# Nanobody variants against a DnaA N-terminal domain-containing protein

Target, a bacterial DnaA N-terminal domain-containing protein: MSSESSKGNNPVLWEKLLNELEDKLQLGLLDRLRRVAAYHFEGDILILEPGTDQDREYFKGKAINQTLRLFAEKVAKVEKVRID

Starting nanobody, numbered sequentially along the chain: QVQLVESGGGLVQAGGSLRLSCAASGLTFSDNPSGWFRQAPGKEREFVAAIFDGGSTRYADSVKGRFTISRDNSKNTQYLQMNSLKPEDTAVYYCAAEVISPDPDIPPRVYWGQGTQVTVSS

Computed backbone of the complex, before any changes:
């Protein structure tokens, strides 16, 4: 029942971000973030490994990437989101 | 102009069932994620259920196993089937949809219905 740290390095902060997206009806982002292969918080950067190439392109869309950055900044105090 | 119109709310005894409907105009549920939120008096609005553009679903823990979200794309309508209702389910229920623009420079927009009252009496 413990959190799986192999997906990423901060499950508490990750779930906080996901809950904020849910509360603000950011459903497209929420769905795709929940299925990432990995995430990692490094200093001021959130790094994502998307679950599929389609999800990668979704995250790289200018408006979607900006929305994700704003939520990550608000919740996790990061300055940048990098899509690997 | 986008409109979301809820119906199907009302008064029901505990243990009963209701089916909420949300008809959309100005957006298409088949292309956009959508869901239901609820707000009880004196409480914050809370997530209930969502159906994503690929058809997968997600539920709040408090309603899992009792509520089912679905949609009928030919009628551009989404539904919330609520079974085994409890007094704590009493709230105004809101239909919501996220519309993603084909222009990548335009952020997604969230639209809300006016709400429909569900009251569950013991």

All structures and binding outcomes here are computed predictions, not experimental measurements.

## CDR2 and CDR3 side chains

The binder's Phe52, in CDR2, rests against target Leu27 and Asp31. What does Phe52→Leu do?

Prediction: The edit is predicted to impair binding and is dropped. The variant cannot be placed reliably on the target, perhaps because leucine lacks the ring's broad face.

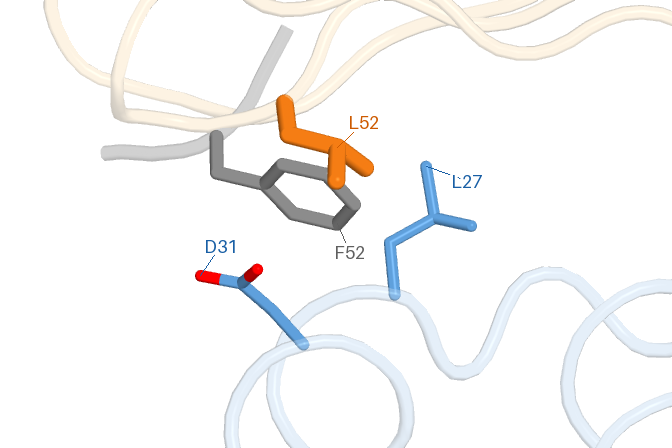
Phe52→Leu beside target Leu27 and Asp31, with the old side chain gray, the new one orange and target residues blue. Each close-up shows one of several predicted models, with close polar atoms joined by dashes; the text counts only contacts that most of the models share.

In CDR3, the binder's Ile100 touches target Tyr58. How does Ile100→Leu fare?

Prediction: Binding is predicted to improve, making this the best design so far. Leu100 touches both Tyr58 and target Ile64. Branching farther from the backbone may suit this hydrophobic spot.

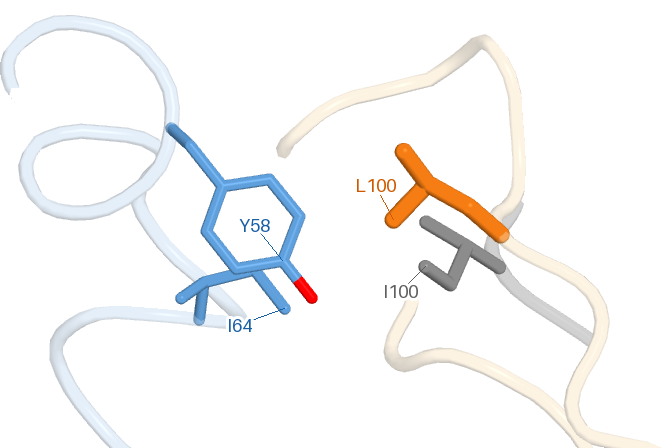
Ile100→Leu with target Tyr58 and Ile64.

With Leu100 in place, the binder's Phe52 meets target Leu27, Leu30 and Asp31. What does Phe52→Leu do here?

Prediction: It is predicted to impair binding severely and is discarded. Again no dependable pose emerges, suggesting that hydrophobicity alone cannot replace the ring.

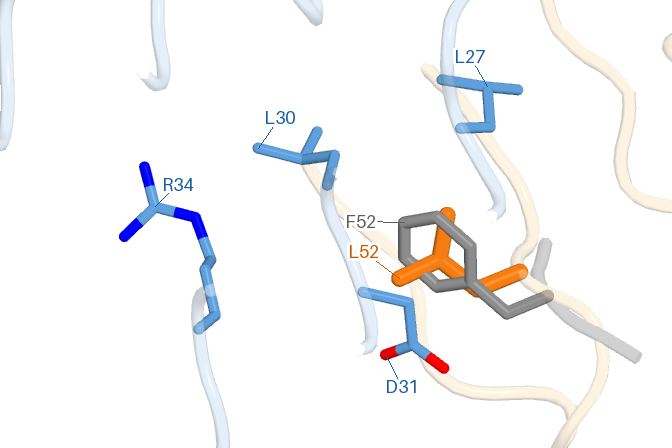
Phe52→Leu with target Leu27, Leu30, Asp31 and Arg34.

What about Phe52→Gln, a polar replacement for the ring that covers those same target residues?

Prediction: This variant is predicted to impair binding, and its placement is uncertain. An amide is probably a poor partner for the target's leucines. Phe52 stays.

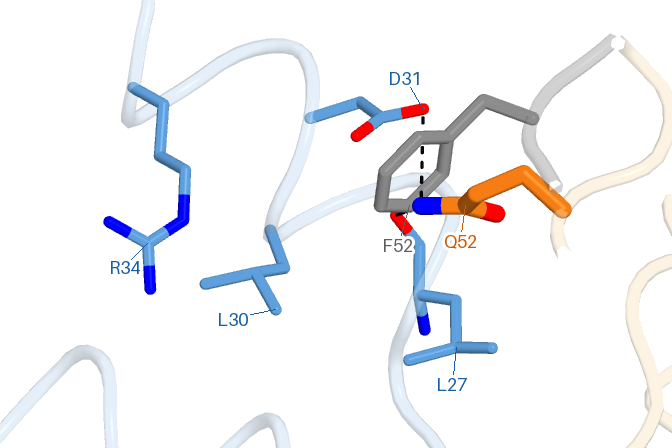
Phe52→Gln with target Leu27, Leu30, Asp31 and Arg34.

## The CDR3 loop

The binder's Pro104 makes a backbone hydrogen bond with target Ala63. What follows from Pro104→Gly?

Prediction: The edit is predicted to improve binding and is kept. The backbone bonding extends to target Ile64, and binder Asp105 hydrogen-bonds to the backbone of target Lys62. Binder Leu100 leaves target Tyr58 and Ile64 for Gly28. Glycine may let this version of the loop resettle.

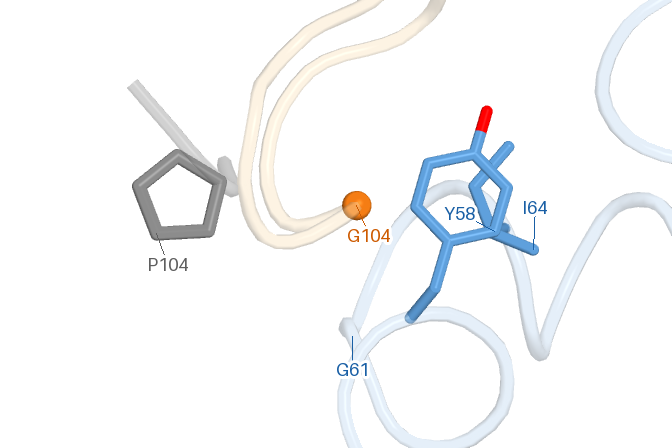
Pro104→Gly near target Tyr58, Gly61 and Ile64, with the old binder overlaid on the new pose.

The binder's Gly104 pairs with the backbone of target Ala63 and Ile64. How does Gly104→Leu compare?

Prediction: Leucine is predicted to impair binding, so glycine remains. The pairing shifts to target Lys62 and Ala63. Some side-chain contacts appear, but binder Asp53 loses its salt bridge to target Arg32, while binder Ala50 and Glu98 lose contact with target Leu27 and Gln26, respectively. These distant losses may explain the result.

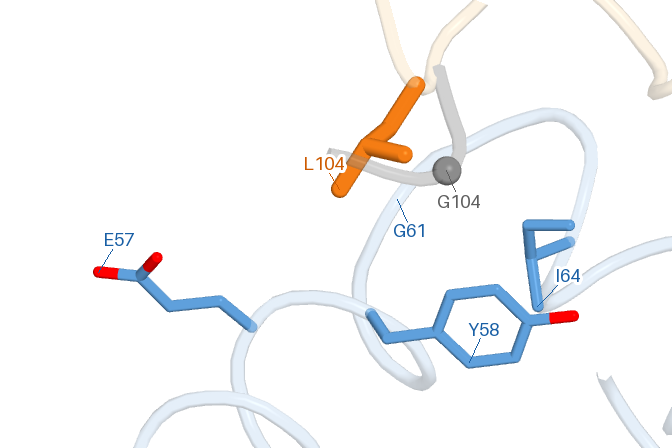
Gly104→Leu with target Glu57, Tyr58, Gly61 and Ile64.

The binder's Ser101 only grazes target Tyr58. Does Ser101→Ala matter?

Prediction: Binding is predicted to stay about the same, and the edit is not kept. Alanine is just as peripheral, although binder Phe52 gains contact with target Arg34. The hydroxyl appears to contribute little.

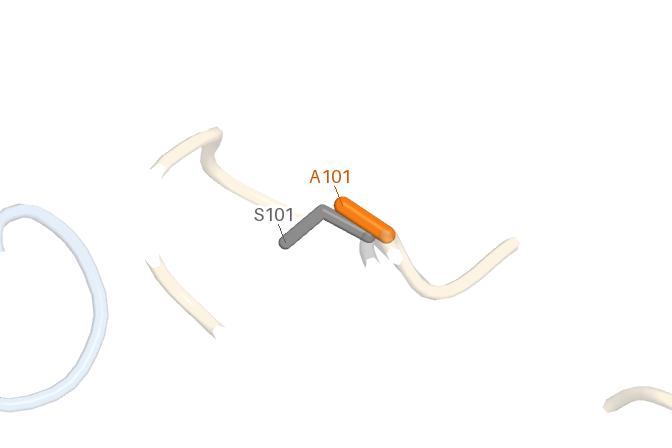
Ser101→Ala, with no target residue close enough to draw.

## Around the target's Leu25 to Asp31

In CDR2, the binder's Gly54 has no steady contact with the target. What does Gly54→Ser bring?

Prediction: It is predicted to improve binding and joins the best design so far. Ser54 hydrogen-bonds to target Asp31, and binder Ser56 now does too. Small hydroxyl donors likely suit this carboxylate.

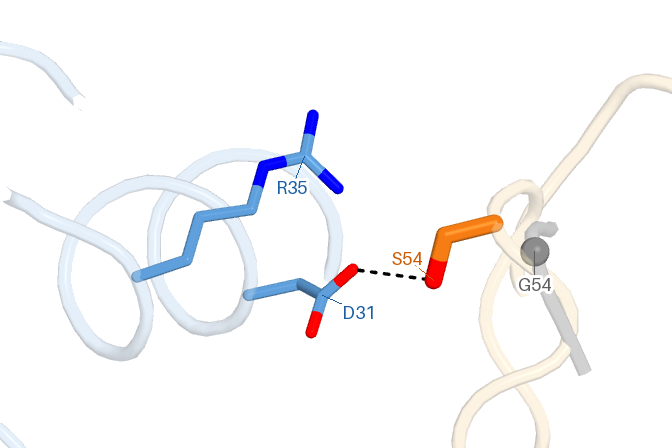
Gly54→Ser with target Asp31 and Arg35.

The binder's Leu100 lies against target Gly28. What happens with Leu100→Tyr?

Prediction: The edit is predicted to impair binding greatly and is set aside. No reliable pose is found. A rigid ring may be too bulky where isoleucine and leucine both fit.

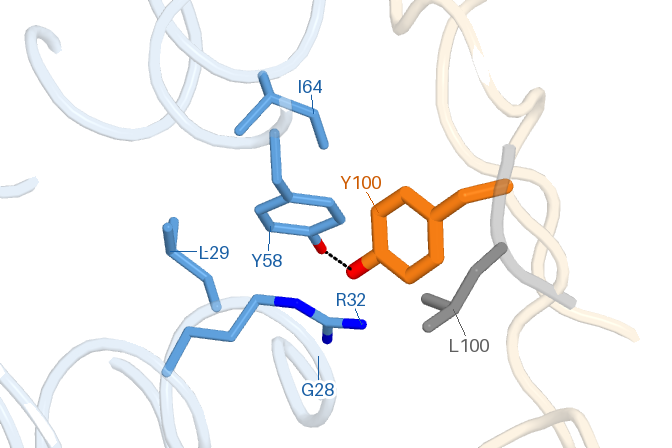
Leu100→Tyr with target Gly28, Leu29, Arg32, Tyr58 and Ile64.

In CDR1, the binder's Ser34 brushes target Leu27. How does Ser34→Arg fare?

Prediction: Arginine is predicted to impair binding sharply, so serine stays. Arg34 of the binder still only skims Leu27, which binder Glu98 now also contacts. The contacts do not explain the drop, though a large charged group may be hard to house beside a leucine.

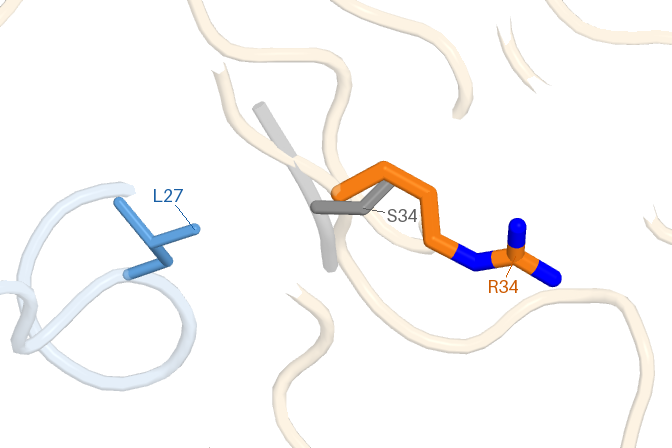
Ser34→Arg beside target Leu27.

The binder's Val110, in CDR3, sits against target Leu25. What is the effect of Val110→Ala?

Prediction: Binding is predicted to improve, and the edit is carried forward. Alanine makes only faint contact with Leu25, so added contact is not the explanation. Less bulk might ease the fit of neighboring residues.

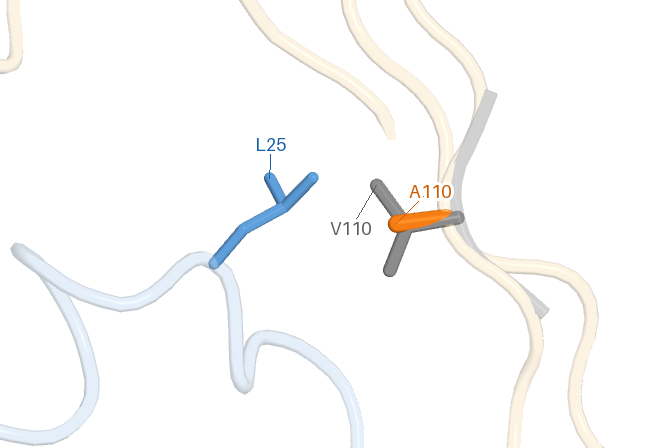
Val110→Ala beside target Leu25.

The binder's Glu98 touches target Gln26 and hydrogen-bonds to the backbone of Leu27 and Gly28. What does Glu98→Leu do?

Prediction: This edit is predicted to impair binding heavily and is dropped. The variant has no trustworthy pose. Glutamate probably anchors the binder by accepting hydrogen bonds from backbone NH groups at the start of a target helix, which leucine's side chain cannot do.

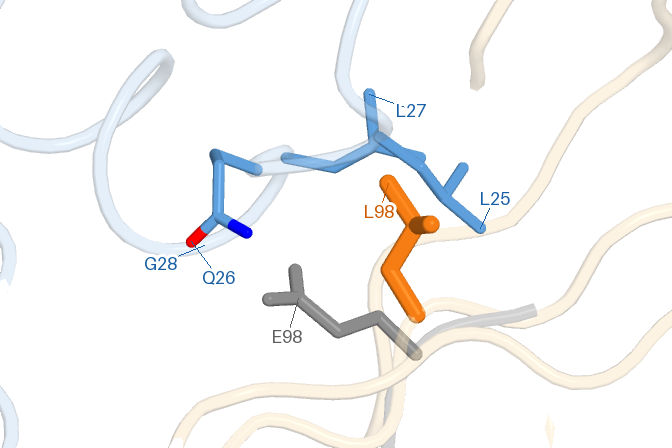
Glu98→Leu near target Leu25, Gln26, Leu27 and Gly28, with the variant overlaid on the earlier design's pose.

## The tip and base of CDR3

With Ser54 and Ala110 present, the binder's Gly104 pairs with the backbone of target Lys62, Ala63 and Ile64. What if Gly104→Pro restores the original residue?

Prediction: Little change in binding is predicted, and glycine is retained. Proline keeps only the Ala63 bond but touches target Tyr58 and Gly61, while binder Asp105 leans on Lys62. Packing may offset the lost bonds in this background.

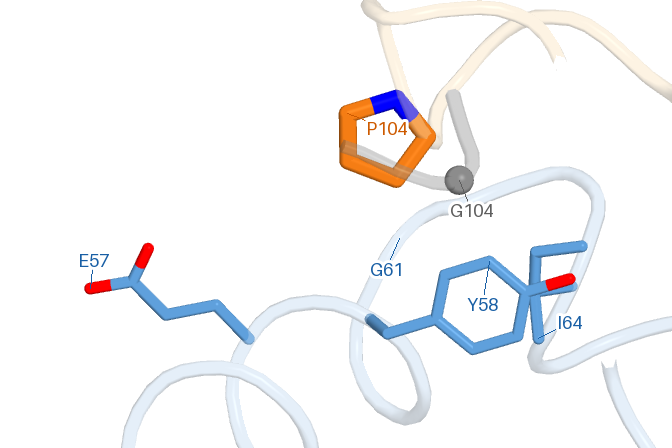
Gly104→Pro with target Glu57, Tyr58, Gly61 and Ile64.

The binder's Ala96 nestles against target Leu25. How does Ala96→Leu compare?

Prediction: The larger side chain is predicted to impair binding and is not kept. It only grazes target Leu25 and Leu27, and binder Glu98 trades its contact with target Gln26 for Leu27. The extra bulk may disturb a close fit.

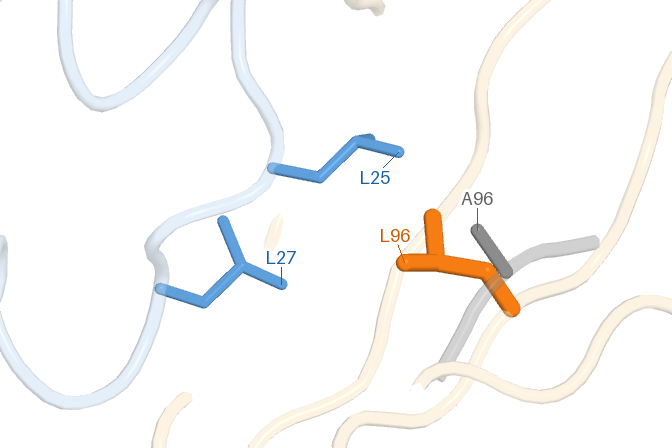
Ala96→Leu with target Leu25 and Leu27.

The binder's Gly104 still pairs with target Lys62, Ala63 and Ile64. What does Gly104→Leu do alongside Ser54 and Ala110?

Prediction: This time binding is predicted to be essentially unchanged, and glycine stays. Leucine keeps the Lys62 and Ala63 backbone bonds and touches target Tyr58 and Gly61, while binder Leu100 loses target Gly28. The Asp53 salt bridge from binder to target survives, so the surrounding design may determine what position 104 tolerates.

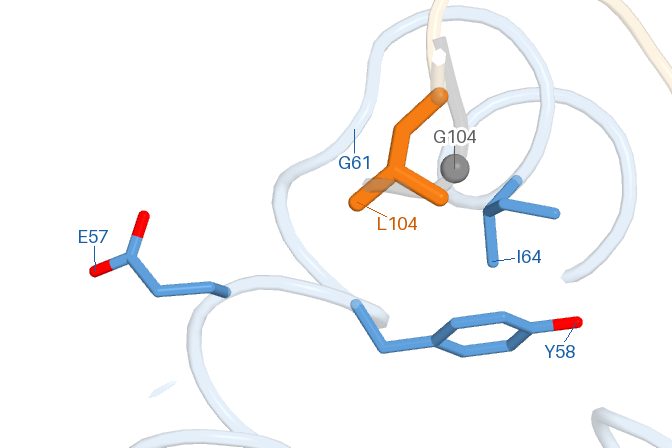
Gly104→Leu near target Glu57, Tyr58, Gly61 and Ile64.

The binder's Asp105 hydrogen-bonds to the backbone of target Lys62. Does Asp105→Glu make a difference?

Prediction: Predicted binding holds about level, and the edit is not adopted. Glutamate keeps the bond and adds contact with target Gly61, suggesting that either acid can serve.

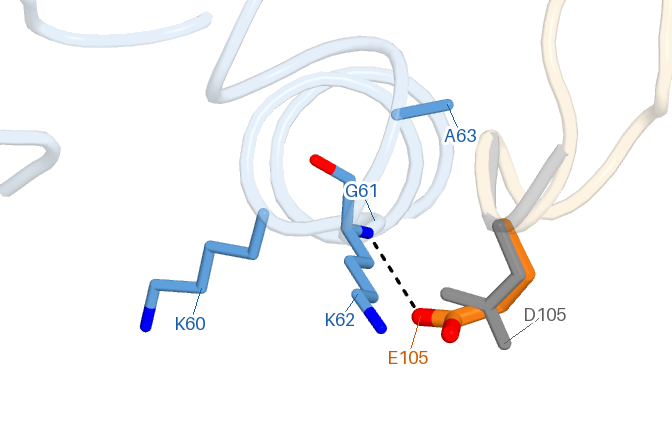
Asp105→Glu with target Lys60, Gly61, Lys62 and Ala63.

## The whole interface

The best design overall carries Gly54→Ser/Ile100→Leu/Pro104→Gly/Val110→Ala. Together, these edits are predicted to improve binding greatly over the starting nanobody, with a confidently modelled interface.

Final sequence: QVQLVESGGGLVQAGGSLRLSCAASGLTFSDNPSGWFRQAPGKEREFVAAIFDSGSTRYADSVKGRFTISRDNSKNTQYLQMNSLKPEDTAVYYCAAEVLSPDGDIPPRAYWGQGTQVTVSS

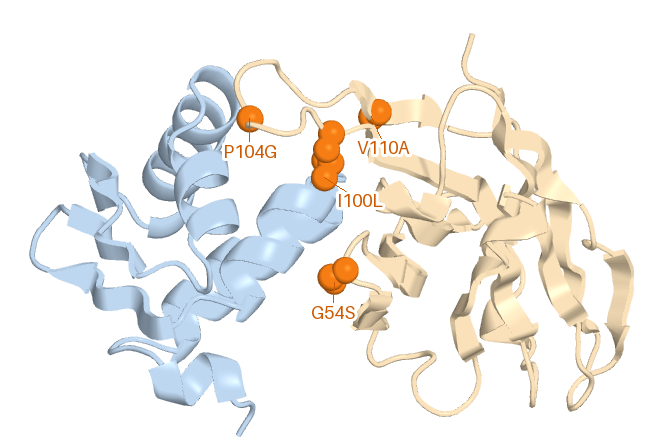
The final complex, with the target pale blue, the binder pale orange and the changed side chains as orange spheres.

## What this target wants from a binder

The predictions favor hydrophobic cover for the target's leucines. Binder Phe52 spans Leu27 and Leu30, with Pro33 and Ala50 also meeting Leu27. Binder Phe37, Ala96 and Trp112 surround Leu25, where alanine is preferred at both 96 and 110.

They also favor well-placed polar groups: binder Glu98 at the backbone of target Leu27 and Gly28, and binder Ser54 and Ser56 at target Asp31. Modelled salt bridges join binder Asp53 to target Arg32 and binder Arg58 to target Glu22, though neither binder residue is varied.

In CDR3, leucine is favored at 100, along with backbone pairing between position 104 and the target around Ala63. Glycine supports that pairing, although proline and leucine do about as well in the final background. Either acid suits 105.

The predictions argue against replacing the binder's Phe52 with leucine or glutamine, removing its Glu98 carboxylate, or adding bulk through Ser34→Arg, Ala96→Leu or Leu100→Tyr.